The target is a bacterial transferase hexapeptide repeat protein from Bacillota.

Target sequence: MCNYDNVILDIAPVTIGNHCMLATHVQIYSAYHPLDPAGREAFIGLGKPVTLGDDVWVGGGSVILPGVTLGNNVIVGANSTVTKSFGDNVIIAGNPARILRENPNKFQK

Starting nanobody, numbered sequentially along the chain: QVQLVESGGGVVQAGGSLRLSCAASGSDVIYLIMAWYRQAPGNVRRLVAAINALDGDTNYEDSVRGRFTISRDNAENTVSLQMNSLKPEDTAIYYCNVLWLNLLRREMESSWGQGTQVTVSS

Structure prediction before any mutation:
């Protein structure tokens, strides 16, 4: 599920699992898009897939860069830049994002 | 916001070597791709080599594969192109290009160097 104003630039595949939440102004890039025409042609094919697992929440204003895989049960803090992959059950944030702490498992009733 | 300073061009005989260097500087940026392009007279700029600043993956134009090596030097924001076994057809203006994420605008931007001439003579 995506909130309004999200940007997904997906020349390479972008895969998002179940029960994901993207807050406002989240940008997911699977490709590189320089503004100059010569650069655009030259960057074709340099993109890398992005994969988000299940139960991923991405805080507003955050950017996910090409080649990133996030596991299950991951929270990305607001205004963060995800430059590398992270496994399951983490809370990450920062520019670049780093692990702040473990994310407790899904809730038990 | 990213400034580029290129160096290392010049004139060399066929079979020789040159090393190009490009120093990038800027604040509030994350570097994404660092690359060398070239433009021969009457042609468009074409990618020669690129290195992913985050994971180190490299890409080369077929005609330079095995002869040219792109790397980031000991300084993280300097990209170099080692050019070996140079041929007359490698003669061009070589441009450094850096693709970066502007952390303030949250946009991908590129910066181009001024260009450095490489001339390979027989």

All structures and binding outcomes here are predictions from modeled complexes, not measurements.

Problem 1. Would I33N with D55Q help or hurt the starting design, our first incumbent?

Solution. They are predicted to hurt badly. In the incumbent, CDR1 Ile33 packs against target Tyr32 and Phe43, and CDR2 Asp55 forms a salt bridge with target Lys48. The variant gives up both a hydrophobic side chain and a charge, and cannot be placed reliably. Either loss could be responsible.

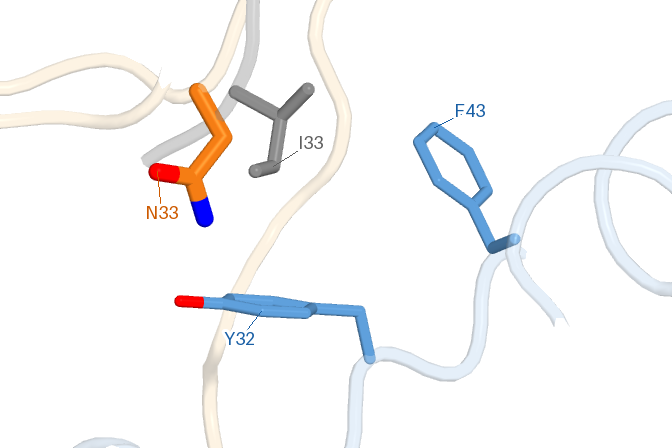
I33N, laid onto the starting pose near target Tyr32 and Phe43, with the old side chain gray, the new one orange and target residues blue. Throughout, dashed lines are the polar contacts of just the one model drawn; some don't hold up in repeat predictions, and the text doesn't count them.

Problem 2. Claim: the N52A variant binds better than the incumbent. Agree or disagree?

Solution. Agree, it is predicted to bind better. CDR2 Asn52 hydrogen-bonds to target Tyr32, whereas alanine packs against target Leu46. Binder Leu103 also picks up target Thr81. A small nonpolar group may suit this hydrophobic spot better than an amide does. N52A is carried forward.

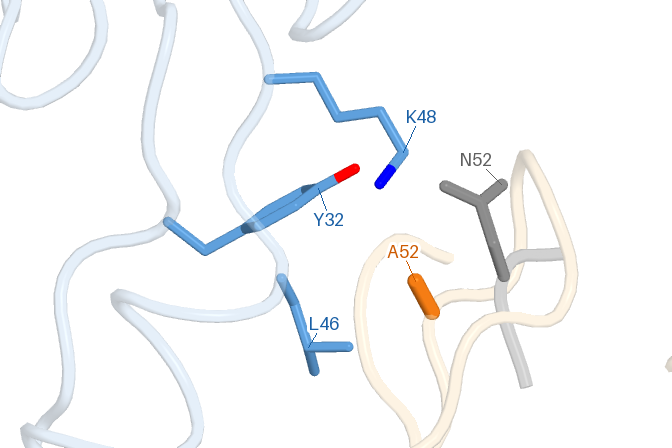
N52A with target Tyr32, Leu46 and Lys48.

Problem 3. Does N97Y with L103T improve binding, or is it a liability?

Solution. It improves predicted binding. In CDR3, Asn97 only grazes target Phe43, while tyrosine packs against it. Thr103 keeps leucine's contact with target Asn95 but loses Thr81, and binder Ile30 gains target Pro96. The trial does not separate the two substitutions, and both join the incumbent.

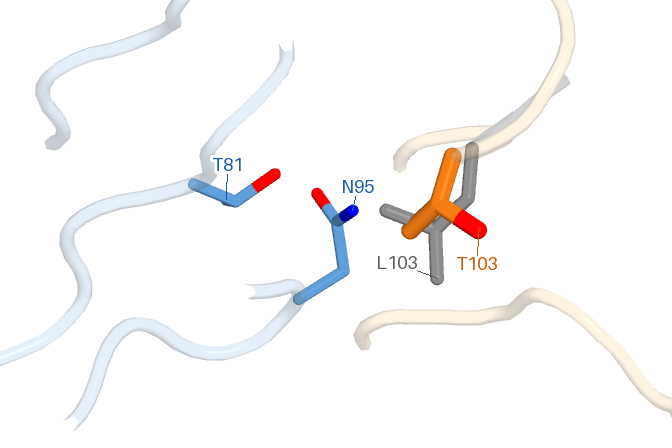
L103T with target Thr81 and Asn95.

Problem 4. How should the variant with L32V and L54R rank against the incumbent?

Solution. Far below it, by prediction. Binder Leu32 in CDR1 and Leu54 in CDR2 both touch target Leu65. Val32 keeps only target Tyr32, and Arg54 only target Thr83. Shortening one side chain and charging the other probably leaves the hydrophobic Leu65 poorly covered.

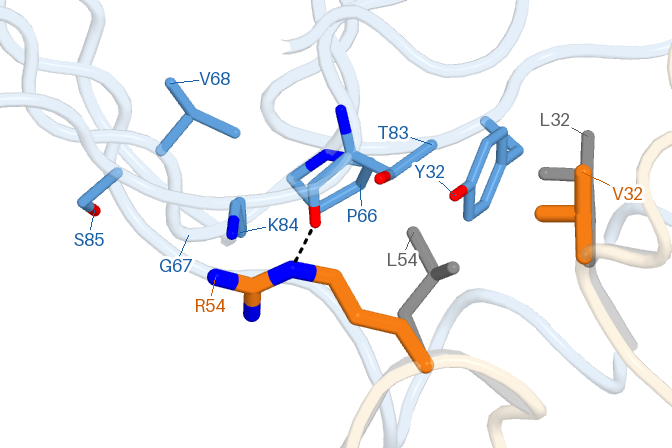
L54R and L32V with target residues including Tyr32, Pro66 and Thr83.

Problem 5. Would L32I with I33V help or hurt the interaction?

Solution. The model says they hurt severely. Binder Ile32 still reaches target Leu65, and Val33 still meets target Phe43 and Leu46, but both lose target Tyr32. The substitutions preserve hydrophobicity, so side-chain shape seems to matter around this ring.

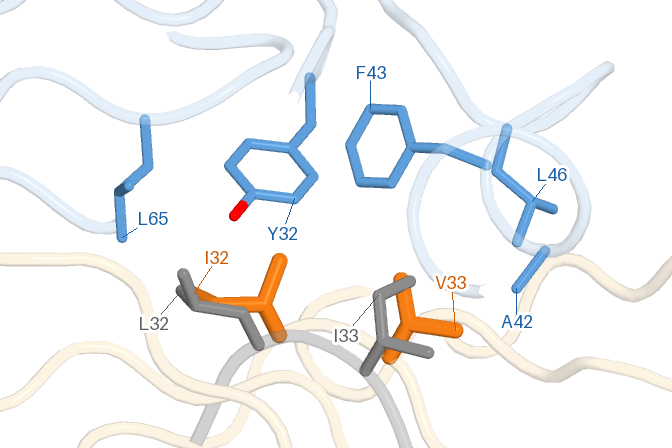
I33V and L32I with target Tyr32, Phe43, Leu46 and Leu65.

Problem 6. Claim: the L99P variant is a better binder than the incumbent. Agree or disagree?

Solution. Disagree; it is predicted to bind far worse. CDR3 Leu99 rests on target Tyr32 and Pro34, whereas proline merely brushes target Phe43. Proline lacks leucine's reach and may also distort the base of the loop.

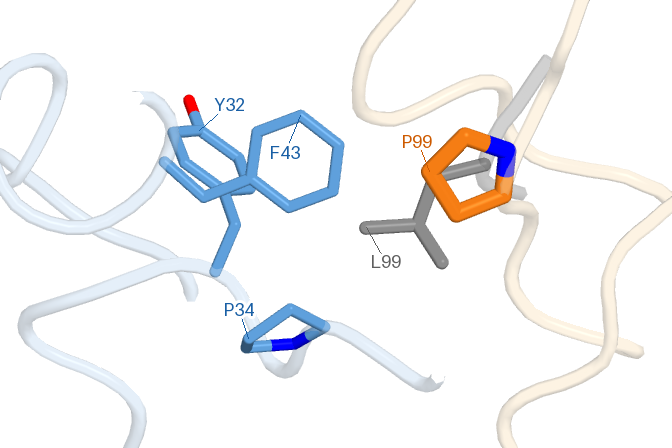
L99P with target Tyr32, Pro34 and Phe43.

Problem 7. Does I33V with Y97N improve binding, or is it a liability?

Solution. Neither; it is neutral in the model, and the incumbent stays. Binder Val33 retains target Tyr32, Phe43 and Leu46. Asn97 largely releases target Phe43, but binder Ala35 and Leu99 now pack against that ring, perhaps compensating. Tyr97 appears dispensable in this setting.

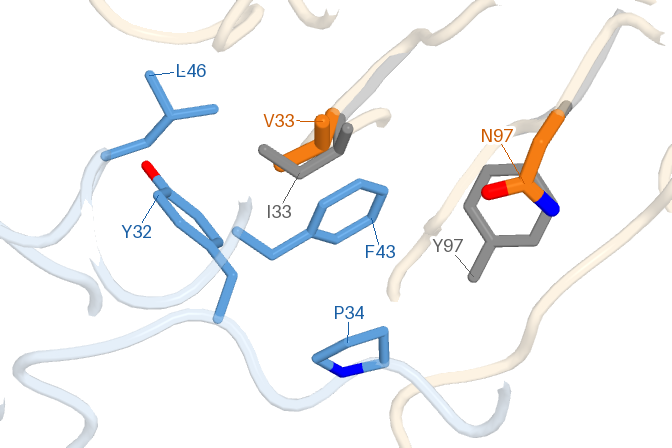
I33V and Y97N with target Tyr32, Pro34, Phe43 and Leu46.

Problem 8. Where should the A52N variant rank against the incumbent?

Solution. Below it in predicted binding. Alanine packs against target Leu46, which the restored asparagine hardly contacts. Binder Leu32 and Leu54 also lose target Leu65, despite some new contacts elsewhere. The larger, polar side chain may shift how the neighboring loops sit, consistent with trial 2.

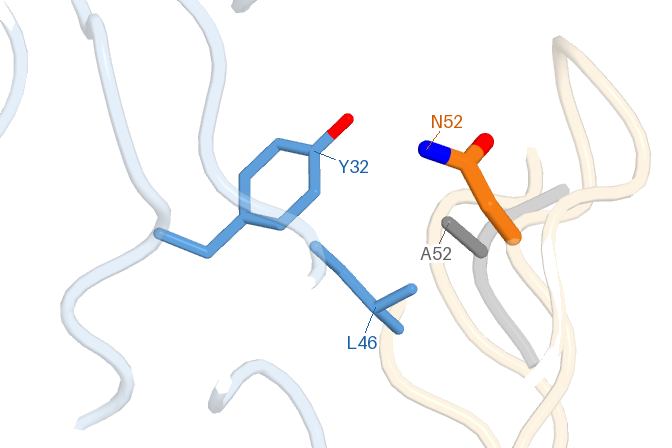
A52N with target Tyr32 and Leu46.

Problem 9. Would N59I help or hurt the interaction with the target?

Solution. Neither, really, according to the prediction. CDR2 Asn59 touches target Ala42 and hydrogen-bonds to its backbone. Isoleucine instead packs against target Phe43 and Leu46. The added hydrophobic contact seems to roughly repay the lost bond, and the incumbent stands.

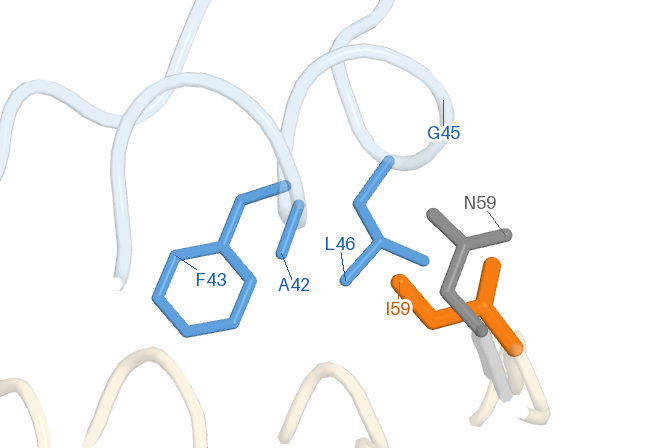
N59I with target Ala42, Phe43, Gly45 and Leu46.

Problem 10. Claim: the variant with Y97N and L99G outperforms the incumbent. Agree or disagree?

Solution. Disagree; its predicted binding is much worse. Binder Tyr97 covers target Phe43, and Leu99 covers target Tyr32 and Pro34, but neither replacement holds a stable contact. Since Y97N is tolerated in trial 7, removing the Leu99 side chain is the likelier cause.

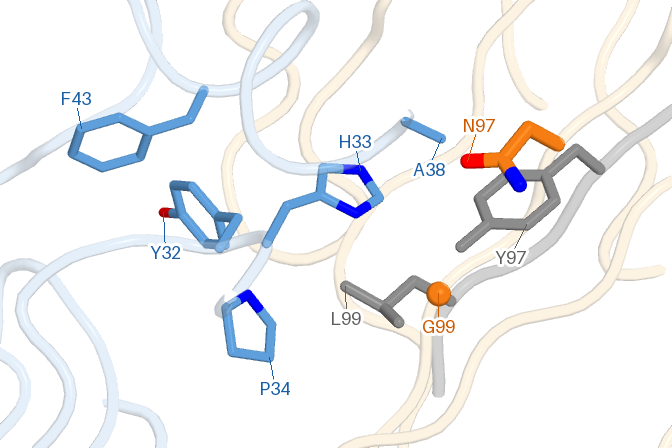
Y97N and L99G with target residues including Tyr32, Pro34 and Phe43.

Problem 11. Does I33V alone improve binding, or is it a liability?

Solution. Neither; predicted binding is about unchanged, and Ile33 stays. Valine keeps isoleucine's contacts with target Tyr32, Phe43 and Leu46, so a slightly smaller hydrophobic residue apparently suffices. This points to L32I, alone or in combination, as the trouble in trial 5.

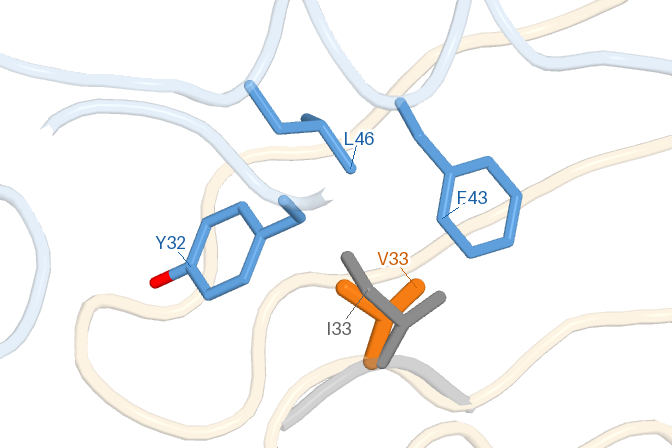
I33V with target Tyr32, Phe43 and Leu46.

Problem 12. How should the variant with I30V and R106K rank against the incumbent?

Solution. Level with it in the model, so neither is adopted. In CDR1, Val30 keeps target Thr83 but loses Thr81 and Pro96. In CDR3, Lys106 preserves arginine's hydrogen bonds to target Gln27, made through the binder backbone, and to Asn95. It gives up those to target Thr81 and the Gly61 and Ser80 backbones, while adding one to the Asn79 backbone and packing on Val63. Either long, basic side chain seems able to serve this polar site.

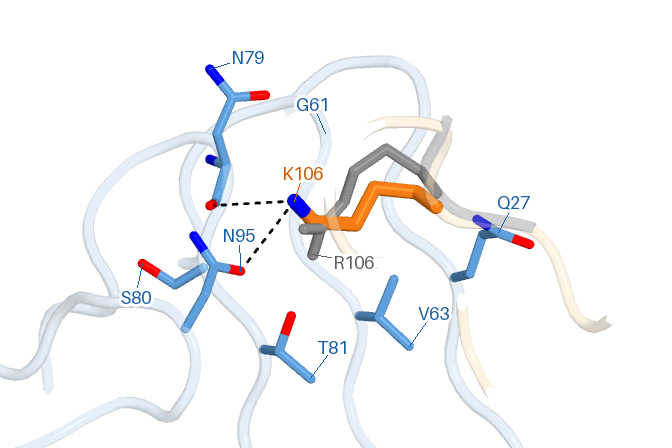
R106K with target residues including Gln27, Val63, Asn79, Thr81 and Asn95.

Problem 13. Would D57E with L99E help or hurt the interaction?

Solution. They are expected to hurt greatly. CDR2 Glu57 preserves aspartate's salt bridge with target Lys48. Binder Glu99, however, abandons target Tyr32 and Pro34 for Leu35, packing there and hydrogen-bonding to its backbone. A charge in place of Leu99 is the likelier culprit, in keeping with the losses seen with proline and glycine.

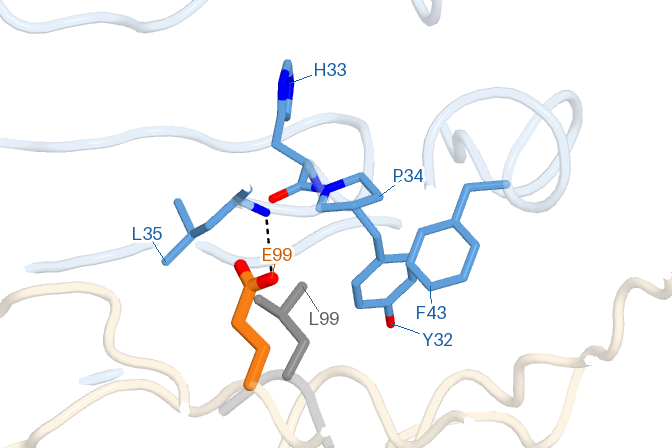
L99E with target residues including Tyr32, Pro34 and Leu35.

Problem 14. Claim: L32P with L101R makes a better binder than the incumbent. Agree or disagree?

Solution. Disagree; the prediction is far worse. Binder Leu32 normally spans target Tyr32 and Leu65, while CDR3 Leu101 lies against target Val63 and Thr81. The variant has no dependable pose, so contacts cannot explain the result. Proline could bend CDR1, and arginine could force a charge against nonpolar surface.

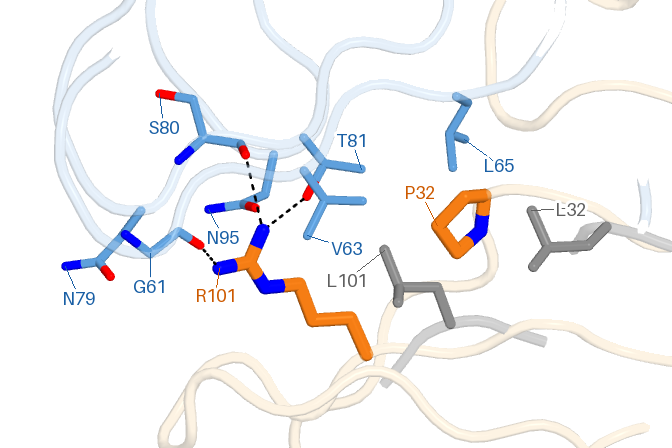
L101R and L32P with target residues including Val63, Leu65 and Thr81.

Problem 15. Does Y97P improve binding, or is it a liability?

Solution. Neither; it is predicted to be neutral, and Tyr97 remains. Proline exchanges tyrosine's contact with target Phe43 for one with target Leu35. As trial 7 suggests, binder position 97 does not seem to need an aromatic ring.

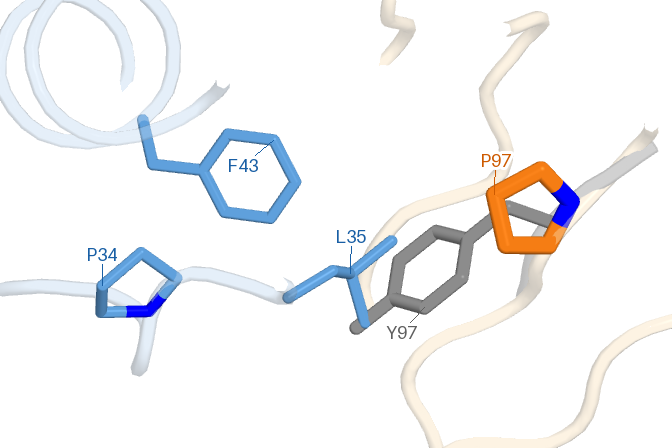
Y97P with target Pro34, Leu35 and Phe43.

Problem 16. How should the variant with N59W and R106K rank against the incumbent?

Solution. Above it in predicted binding. Binder Trp59 loses asparagine's hydrogen bond to the target Ala42 backbone but packs on both Ala42 and Leu46. Lys106 makes the same contacts as in trial 12, and binder Leu99 gains target Phe43. Tryptophan's broad ring may cover this helical patch well, but neither substitution is tested alone. Both are carried forward.

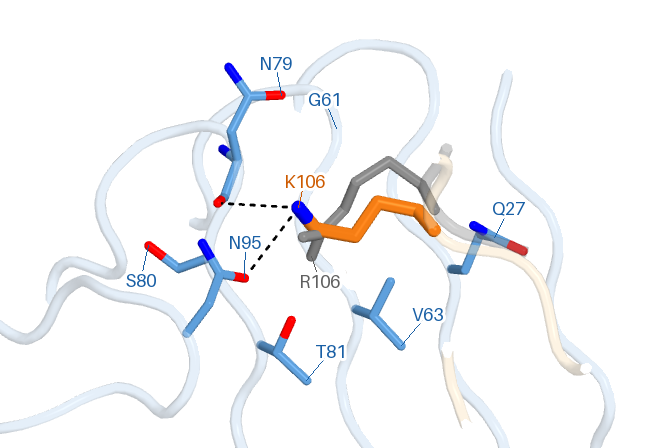
R106K with target residues including Gln27, Val63, Asn79 and Asn95.

Problem 17. Would I33E with Y97E help or hurt the interaction?

Solution. They hurt heavily in the model. Binder Ile33 packs against target Tyr32, Phe43 and Leu46, and Tyr97 also meets Phe43. With two glutamates, no trustworthy pose emerges. Burying carboxylates against this hydrophobic patch is probably costly, though their separate effects are unknown.

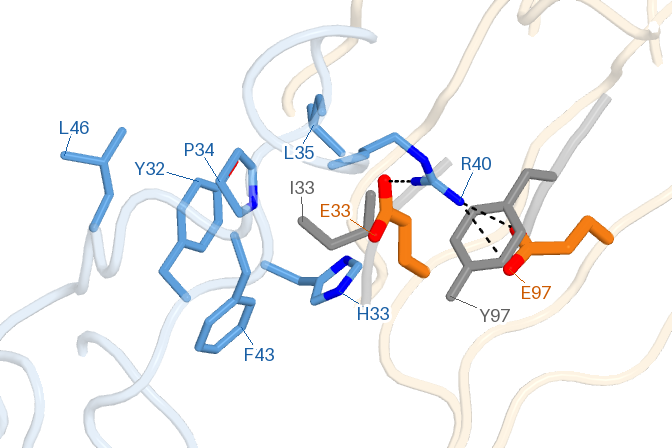
I33E and Y97E with target residues including Tyr32, Phe43 and Leu46.

Problem 18. Claim: the variant with L32N and A52D binds better than the incumbent. Agree or disagree?

Solution. Disagree; it is predicted to bind much worse. Binder Asn32 loses target Tyr32 and scarcely reaches Leu65. Binder Asp52 replaces alanine's faint contact with target Tyr32 with a salt bridge to Lys48, but binder Ile33 loses target Leu46 and Leu54 loses target Leu65. The new charge pair apparently cannot repay the lost packing.

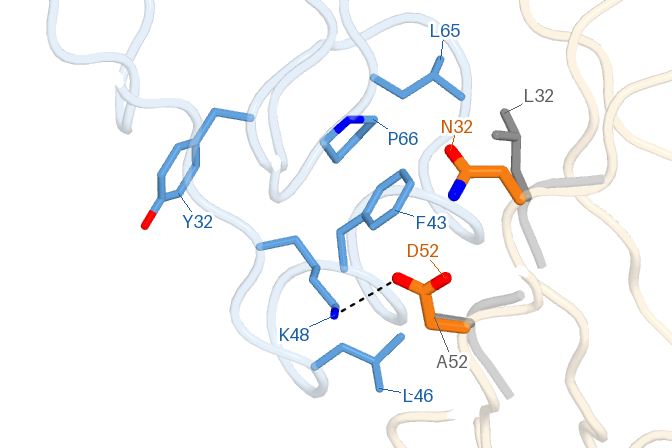
L32N and A52D with target residues including Tyr32, Leu46, Lys48 and Leu65.

The best design is the incumbent from trial 16, carrying N52A, N59W, N97Y, L103T and R106K. It is predicted to bind far better than the starting design, with a confidently modeled interface.

Final sequence: QVQLVESGGGVVQAGGSLRLSCAASGSDVIYLIMAWYRQAPGNVRRLVAAIAALDGDTWYEDSVRGRFTISRDNAENTVSLQMNSLKPEDTAIYYCYVLWLNTLRKEMESSWGQGTQVTVSS

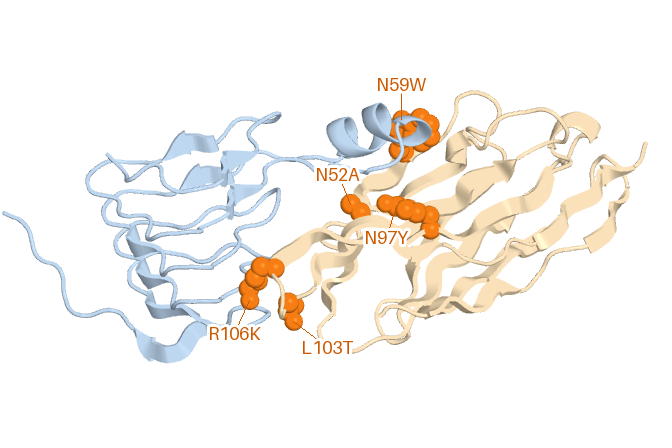
The final complex, with the target pale blue, the binder pale orange and side chains that differ from the start as orange spheres.

The predictions favor a binder that covers target Tyr32, Phe43, Leu46 and Leu65 with well-fitted hydrophobic side chains. Binder positions 32, 33 and 99 appear to carry this patch. Keep leucine at 32 and 99, where every variant with a replacement fares far worse, although only L99P is tested alone. Position 33 accepts isoleucine or valine. Alanine is preferred to asparagine at 52, and position 97 is comparatively forgiving.

Around this core, the favored design places Leu54 on target Leu65 and Thr83, Trp59 on target Ala42 and Leu46, and Ile30 and Leu101 on target Thr81. Its charges sit where they have partners: binder Asp55 and Asp57 pair with target Lys48, and a basic residue at 106 bonds to the polar site around target Gln27, Asn79 and Asn95. The predictions argue against polar or charged residues at 32, 33 and 99, against proline or glycine at 99, and against trading core packing for an extra hydrogen bond or salt bridge.